Target, an Asp23/Gls24 family envelope stress response protein from Eubacteriales: MDVSAQSKSGRLNISEAVIGRIAQLVVRDVEGVYSMAPSPSRMRDIVLRSQRNRSILTRMNAGVAELDIYVKIKQGYRIKTVAEEIQNYVKEAVQNMTSIAVSKVNVYVQDVCVGKE

Starting binder, a 124-residue nanobody: QVQLVESGGGSVQAGGSLRLSCAASGSIDDFLSMAWFRQAPGKGREGVAVISSGTYYADAVKGRFTISQDNAKNTLYLQMNSLKPEDTAMYYCAAVYFLGDSGNLFDPDLYNYWGQGTQVTVSS

Folding the sequences together gives this model.
């Protein structure tokens, strides 16, 4: 049995899960966000099986995090402004709470929605 | 909500020119990335030109095609010069709301909004 392989896999999953939860909480509080959105099915393929249709995809690259964030934006907001706020808030929160550096935060706006307060 | 409508397709002889237009209706944000894709019969959809933070072209069309945008009318253009028979395809306008560092703006899976296409046919 390769215990070190299990420990490495479990440790990586825990870190990614924590980063994802922090990011989700932060994104929901950004002014202009309507909701989270599911990632496209092709993004869920081979590498991200446990993250099928998730709204936040986390990759670790040499101890540095990269995030893809899928959202829907409220009508009446500047999409670029909301996306920049998402980038900034997520990067700040993840780095402050986990001490893990974040190199990329990619924001995909899947829809612009009406009627949510 | 963005709707895209292409126009300007048609038949021309090799060496000729066409200008494709893509009218974007609904709301357009300044950071929207827009692109032209094409699909020949029996083949996959391939990227032709992208306008985002800059302009980018597939190798097969560099120097012959020019992508441009008229911000006052929310219209995307593709000027196609020195057309060849291998340029024959259905041409699609595409758009996405994206902010980040993506390695491949020519990946059709990146784009959320698509027009219905306009046919370009180039005869010898």
């Amino acid at each position: 049995m390769d215990v070190s392989a299990q420990s490495k896999s479990g440790r990586l999953n825990i870190s990614e899960a924590v980063i994802g939860r922090i990011a989700q909480l932060v994104v929901r509080d950004v002014e202009g966000v309507y909701s989270m959105a599911p990632s496209p099915s092709r993004m869920r393929d081979i590498v991200l099986r446990s993250q099928r249709n998730r709204s936040i995809l986390t990759r670790m690259n040499a101890g540095v995090a990269e995030l893809d964030i899928y959202v829907k934006i409220k009508q009446g907001y500047r999409i670029k402004t909301v996306a920049e706020e998402i980038q900034n808030y997520v990067k700040e929160a993840v780095q402050n709470m986990t001490s893990i550096a974040v190199s990329k935060v990619n924001v995909y706006v899947q829809d612009v929605c009406v009627g949510k307060e | 909500q963005v709707q895209l409508v292409e126009s300007g397709g048609g038949s021309v002889q090799a060496g000729g020119s066409l200008r494709l237009s893509c009218a974007a209706s609904g709301s357009i944000d300044d950071f929207l990335s827009m692109a032209w894709f094409r699909q020949a019969p029996g083949k996959g959809r391939e990227g032709v030109a992208v306008i985002s933070s800059g302009t980018y072209y597939a190798d097969a069309v560099k120097g012959r095609f020019t992508i441009s945008q008229d911000n006052a009318k929310n219209t995307l253009y593709l000027q196609m010069n020195s057309l060849k028979p291998e340029d024959t395809a259905m041409y699609y306008c595409a758009a996405v709301y994206f902010l980040g560092d993506s390695g491949n703006l020519f990946d059709p899976d990146l784009y959320n909004y698509w027009g219905q296409g306009t046919q370009v046919t180039v005869s010898s």

The site spanned the target's helix around I79 to Q87, its strand residues from K104 to V112, and nearby loops. The nanobody's CDR3 ran along the strand, pairing backbone to backbone through Y97 and L99, while CDR1 met the start of the helix. Numbering is sequential along each chain, with no antibody scheme applied. All structures and binding effects here are computed and would need experiments to confirm them.

## Variant 1: Y113T

With Y113T, the binder was predicted to bind much less avidly. Y113, in CDR3, had only grazed target Q110 and D111, yet threonine left no reliable model of the complex. Those faint contacts do not explain the loss; the ring may have supported the loop itself.

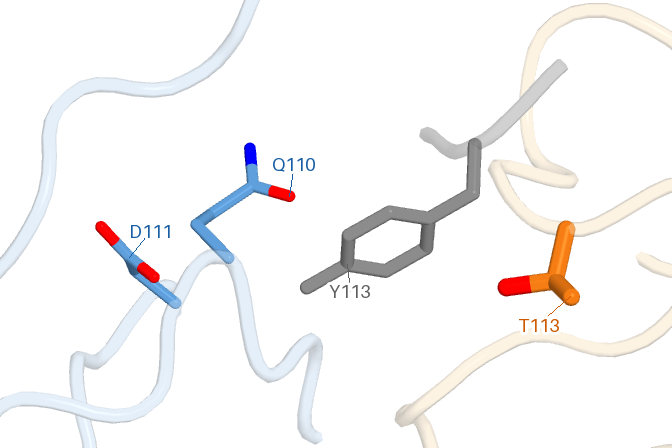
Y113T beside target Q110 and D111, with the old side chain in gray, the new one in orange and target residues in blue. Each close-up shows one of several predicted models, with close polar atoms joined by dashes; the text counts only contacts that most of the models share.

## Variant 2: D109E

Predicted affinity for the D109E variant stayed about the same. This CDR3 aspartate had rested against target R42. The longer glutamate kept the charge and the contact, and added a hydrogen bond to that arginine's backbone without evident benefit. The starting design remained the current lead.

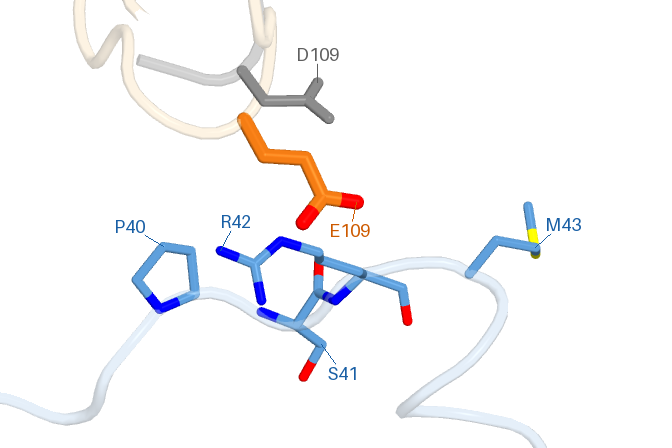
D109E with target P40, S41, R42 and M43.

## Variant 3: D29N, L99P, L110I, Y113W

Swapping in D29N, L99P, L110I and Y113W left a far weaker predicted binder, with no dependable placement on the target. Binder D29 had hydrogen-bonded to target I79, and L99 had paired with the backbone of target V107. Proline lacks the amide hydrogen used in strand pairing, making it a plausible but unproven culprit.

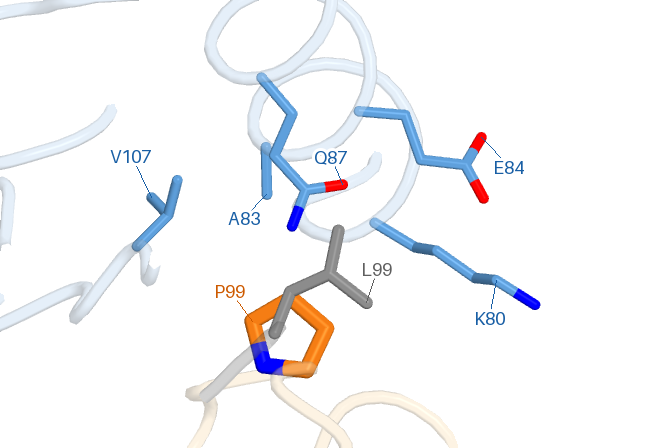
L99P laid onto the earlier design's pose, near target A83, E84, Q87 and V107.

## Variant 4: Y97H, L99I, D109L, L110Q

With Y97H, L99I, D109L and L110Q, modelled binding was much less avid, and the bound arrangement became uncertain. Binder Y97 had covered target I79 and V109, and L110 had leaned on target Y108. More polar replacements may have suited these greasy surfaces poorly, though no mutation was isolated.

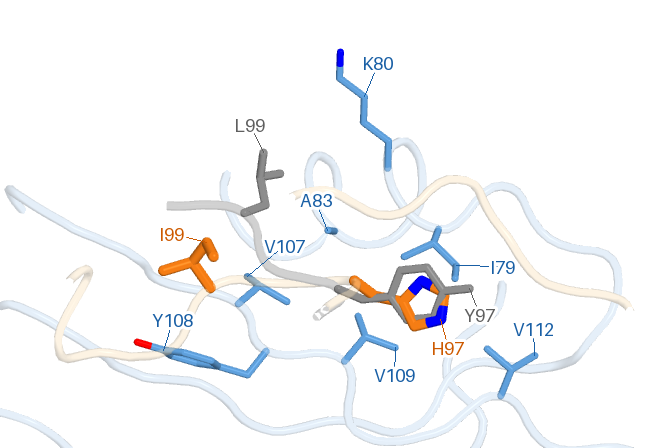
L99I and Y97H laid onto the earlier design's pose, near target I79, A83, V107 and V109.

## Variant 5: D30N, Y97L, G100D, Y113D

Predicted affinity for the D30N, Y97L, G100D and Y113D variant fell sharply, and no convincing complex emerged. The binder gave up the charge behind D30's salt bridge to target R78, two aromatic rings and a flexible CDR3 glycine. Any of these could have mattered.

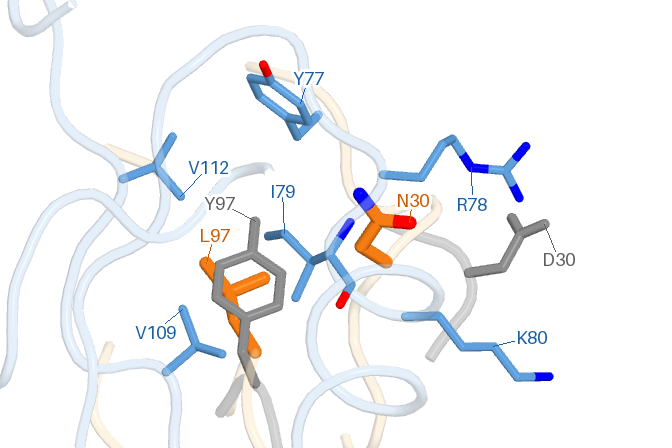
Y97L and D30N laid onto the earlier design's pose, near target R78, I79 and V109.

## Variant 6: L110I

Swapping in L110I made a far stronger predicted binder, which became the current lead. Both side chains sat against target Y108, so the contacts alone do not explain the gain. Isoleucine branches closer to the backbone and may have fitted the ring better or steadied CDR3. Its benefit had evidently been overwhelmed in variant 3.

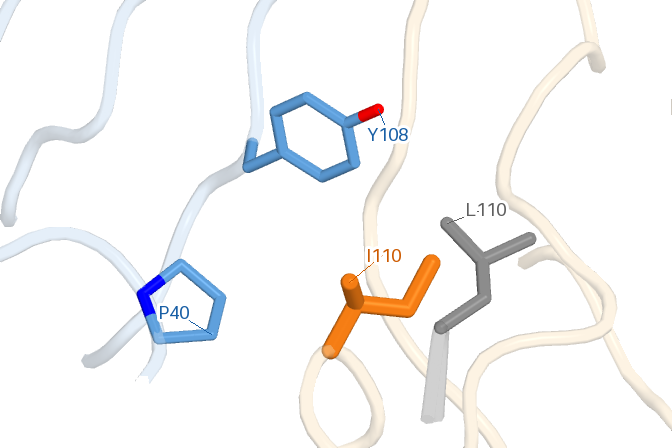
L110I with target P40 and Y108.

## Variant 7: Y97L, F98Y, L99Y, D101L

With Y97L, F98Y, L99Y and D101L, the binder was expected to bind far less avidly than the current lead, and it could not be placed reliably. These mutations rewrote the stretch lining the target's strand. Tyrosine may have crowded L99's spot against target A83, E84 and Q87, while D101L removed the charge that paired with target K104.

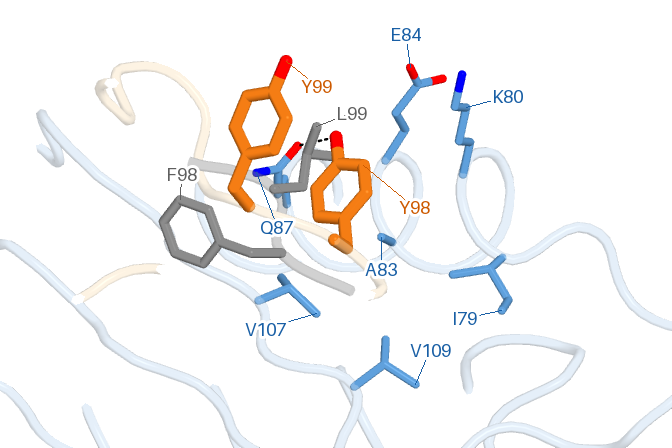
L99Y and F98Y near target A83, E84, Q87, V107 and V109.

## Variant 8: F98V

Predicted affinity for the F98V variant dropped steeply. The phenylalanine had covered target N106 and Y108, but the smaller valine reached only Y108. The binder also shifted: its F31 left target I79 and K80, its L32 moved onto that helix, and its N112 lost target Q110. The ring apparently helped hold the binder in position.

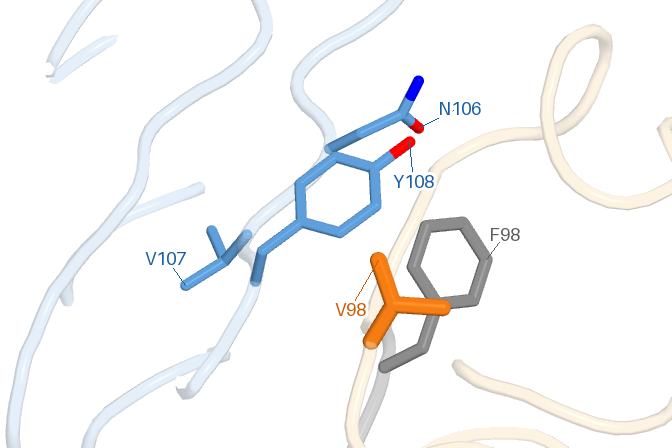
F98V with target N106, V107 and Y108.

## Variant 9: G103I

Swapping in G103I left a much weaker predicted binder with no trustworthy pose. This CDR3 glycine had made no lasting contact with the target. A bulky, branched replacement may have strained the loop or competed for space with the binder's F98.

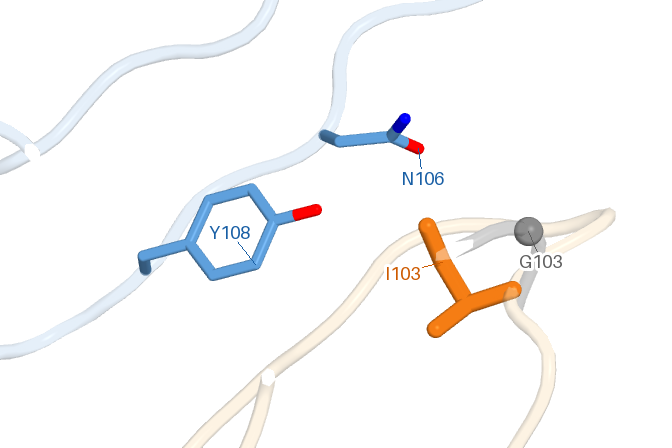
G103I with target N106 and Y108.

## Variant 10: F31V, V96N, Y97W, D109N

With F31V, V96N, Y97W and D109N, computed binding was far less avid and the complex was poorly defined. Binder F31 and Y97 had both pressed on target I79. Shrinking one while enlarging the other may have spoiled that fit, although the other mutations could have contributed.

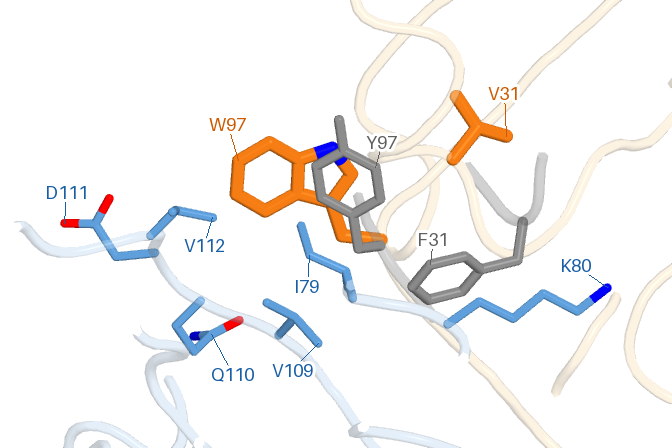
Y97W and F31V near target I79, K80, V109 and V112.

## Variant 11: D107N

Predicted affinity for the D107N variant was essentially unchanged, and the current lead stayed in place. The CDR3 aspartate had formed a salt bridge with target R42, whereas neutral asparagine made no persistent contact. The charge pair seemed to contribute little, as is common when water can compete for it.

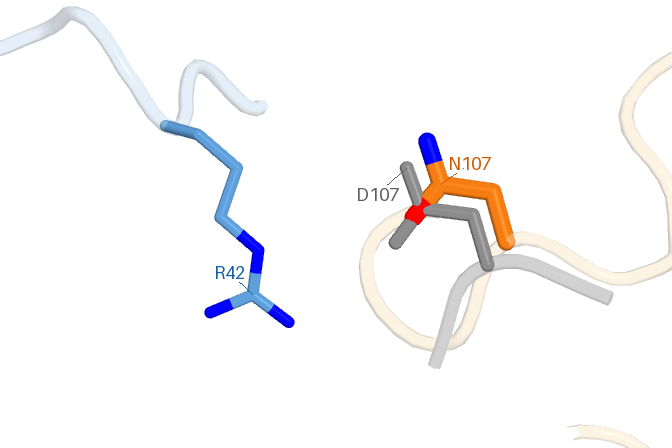
D107N with target R42.

## Variant 12: V96F, F98V, D107H, I110G

Swapping in V96F, F98V, D107H and I110G gave a far weaker predicted binder that found no clear pose. Binder F98 and I110 had both touched target Y108. Trimming one side chain and deleting the other probably left that ring poorly covered.

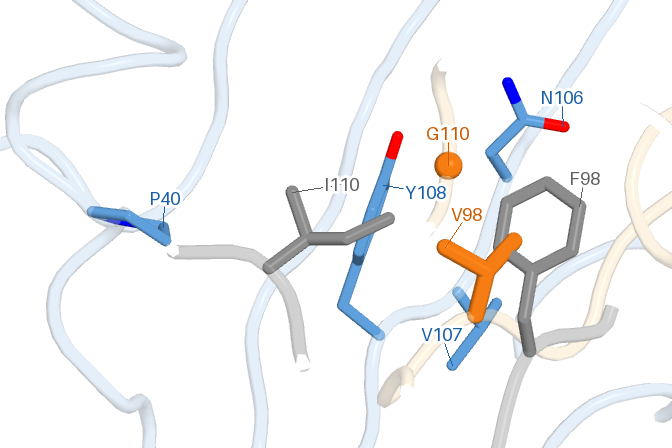
F98V and I110G near target P40, N106 and Y108.

## Variant 13: F98V, L99V, D109G, I110G

With F98V, L99V, D109G and I110G, the binder was expected to bind much less avidly, again without a credible complex. Beyond the same losses around target Y108, it shortened the leucine that reached the target's helix. Adjacent glycines may also have loosened CDR3.

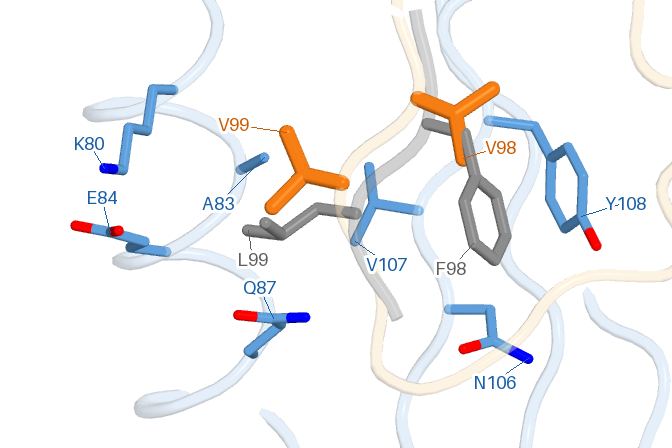
L99V and F98V near target A83, E84, Q87, N106 and Y108.

## Variant 14: F98V, G103I, D107N, N112I

Predicted affinity for the F98V, G103I, D107N and N112I variant went up, and it became the current lead. Binder V98 touched target Y108, while I103 now lay across target N106 and Y108, the surface F98 had covered. N107 gave up the salt bridge to target R42, I112 kept contact with target Q110, and D29 regained its hydrogen bond to the backbone of target I79.

F98V and G103I had each been very damaging alone in the predictions. A reasonable inference is that valine made room for isoleucine, which replaced the lost packing. N112I was never tried alone, however, so the credit belongs to the combination.

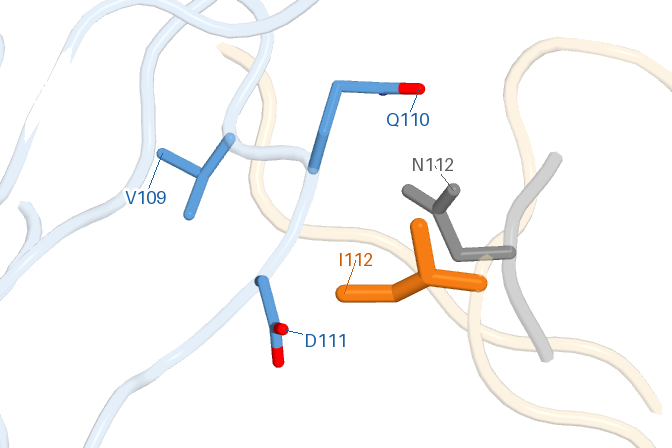
N112I with target V109, Q110 and D111.

## Variant 15: D101F, S102D, I103T, D109L

Swapping in D101F, S102D, I103T and D109L left a much weaker predicted binder whose position was unresolved. Binder D101 had rested on target K104, and S102 had hydrogen-bonded to it. Disturbing this turn while putting a smaller, polar threonine over target N106 and Y108 may have undone the new packing.

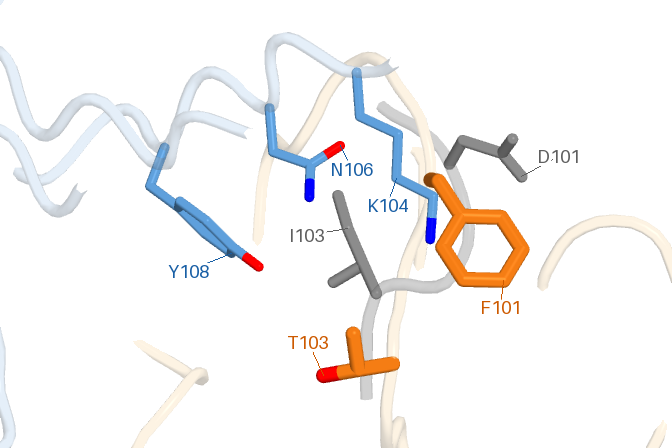
D101F and I103T near target K104, N106 and Y108.

## Variant 16: G54S, Y56K, S102G, D109E

With G54S, Y56K, S102G and D109E, the binder was predicted to bind more avidly, and this variant became the current lead. Neither CDR2 position, 54 or 56, engaged the target steadily before or after. G102 lost serine's hydrogen bond to target K104, and E109 only brushed target P40 and S41. Elsewhere, binder S27 gained a hydrogen bond to target Q75. The contacts at the mutated positions do not explain the improvement.

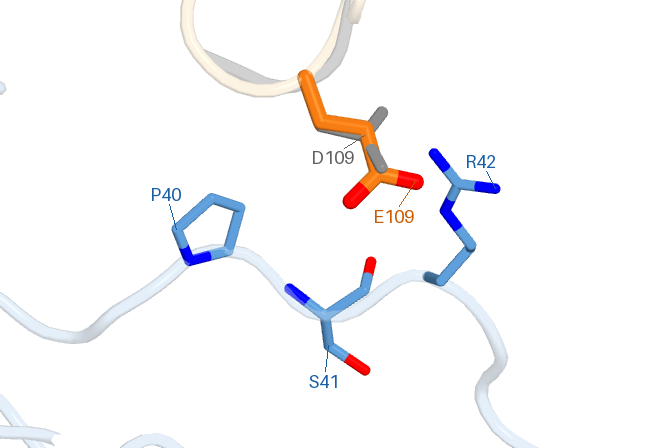
D109E with target P40, S41 and R42.

## What the target wants

Variant 16 was the best design overall, with a confidently modelled interface and far better predicted binding than the start. It carried G54S, Y56K, F98V, S102G, G103I, D107N, D109E, L110I and N112I.

Final sequence: QVQLVESGGGSVQAGGSLRLSCAASGSIDDFLSMAWFRQAPGKGREGVAVISSSTKYADAVKGRFTISQDNAKNTLYLQMNSLKPEDTAMYYCAAVYVLGDGINLFNPEIYIYWGQGTQVTVSS

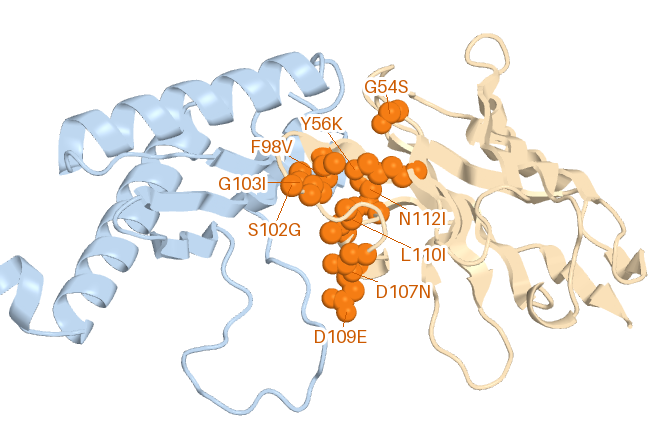
The final complex, with the target in pale blue, the binder in pale orange and side chains that differ from the start as orange spheres.

The predictions favor a CDR3 that pairs with the target's strand, binder Y97 to target V109 and binder L99 to target V107. They favor keeping aromatic F31 and Y97 around target I79, D29 at that residue's backbone, and L99 against the helix at target A83, E84 and Q87. These binder residues were only changed in groups, so their individual importance is less certain.

The clearest preference is for well-fitted hydrophobic cover over target Y108 and N106: isoleucine at binder position 110, plus either F98 with G103 or, in the best design, V98 with I103. Charge pairing with target R42 looked dispensable. The predictions argue against making just one of F98V and G103I, or replacing binder Y113 with threonine. More tentatively, they discourage proline in the paired strand and glycine or polar side chains at binder position 110.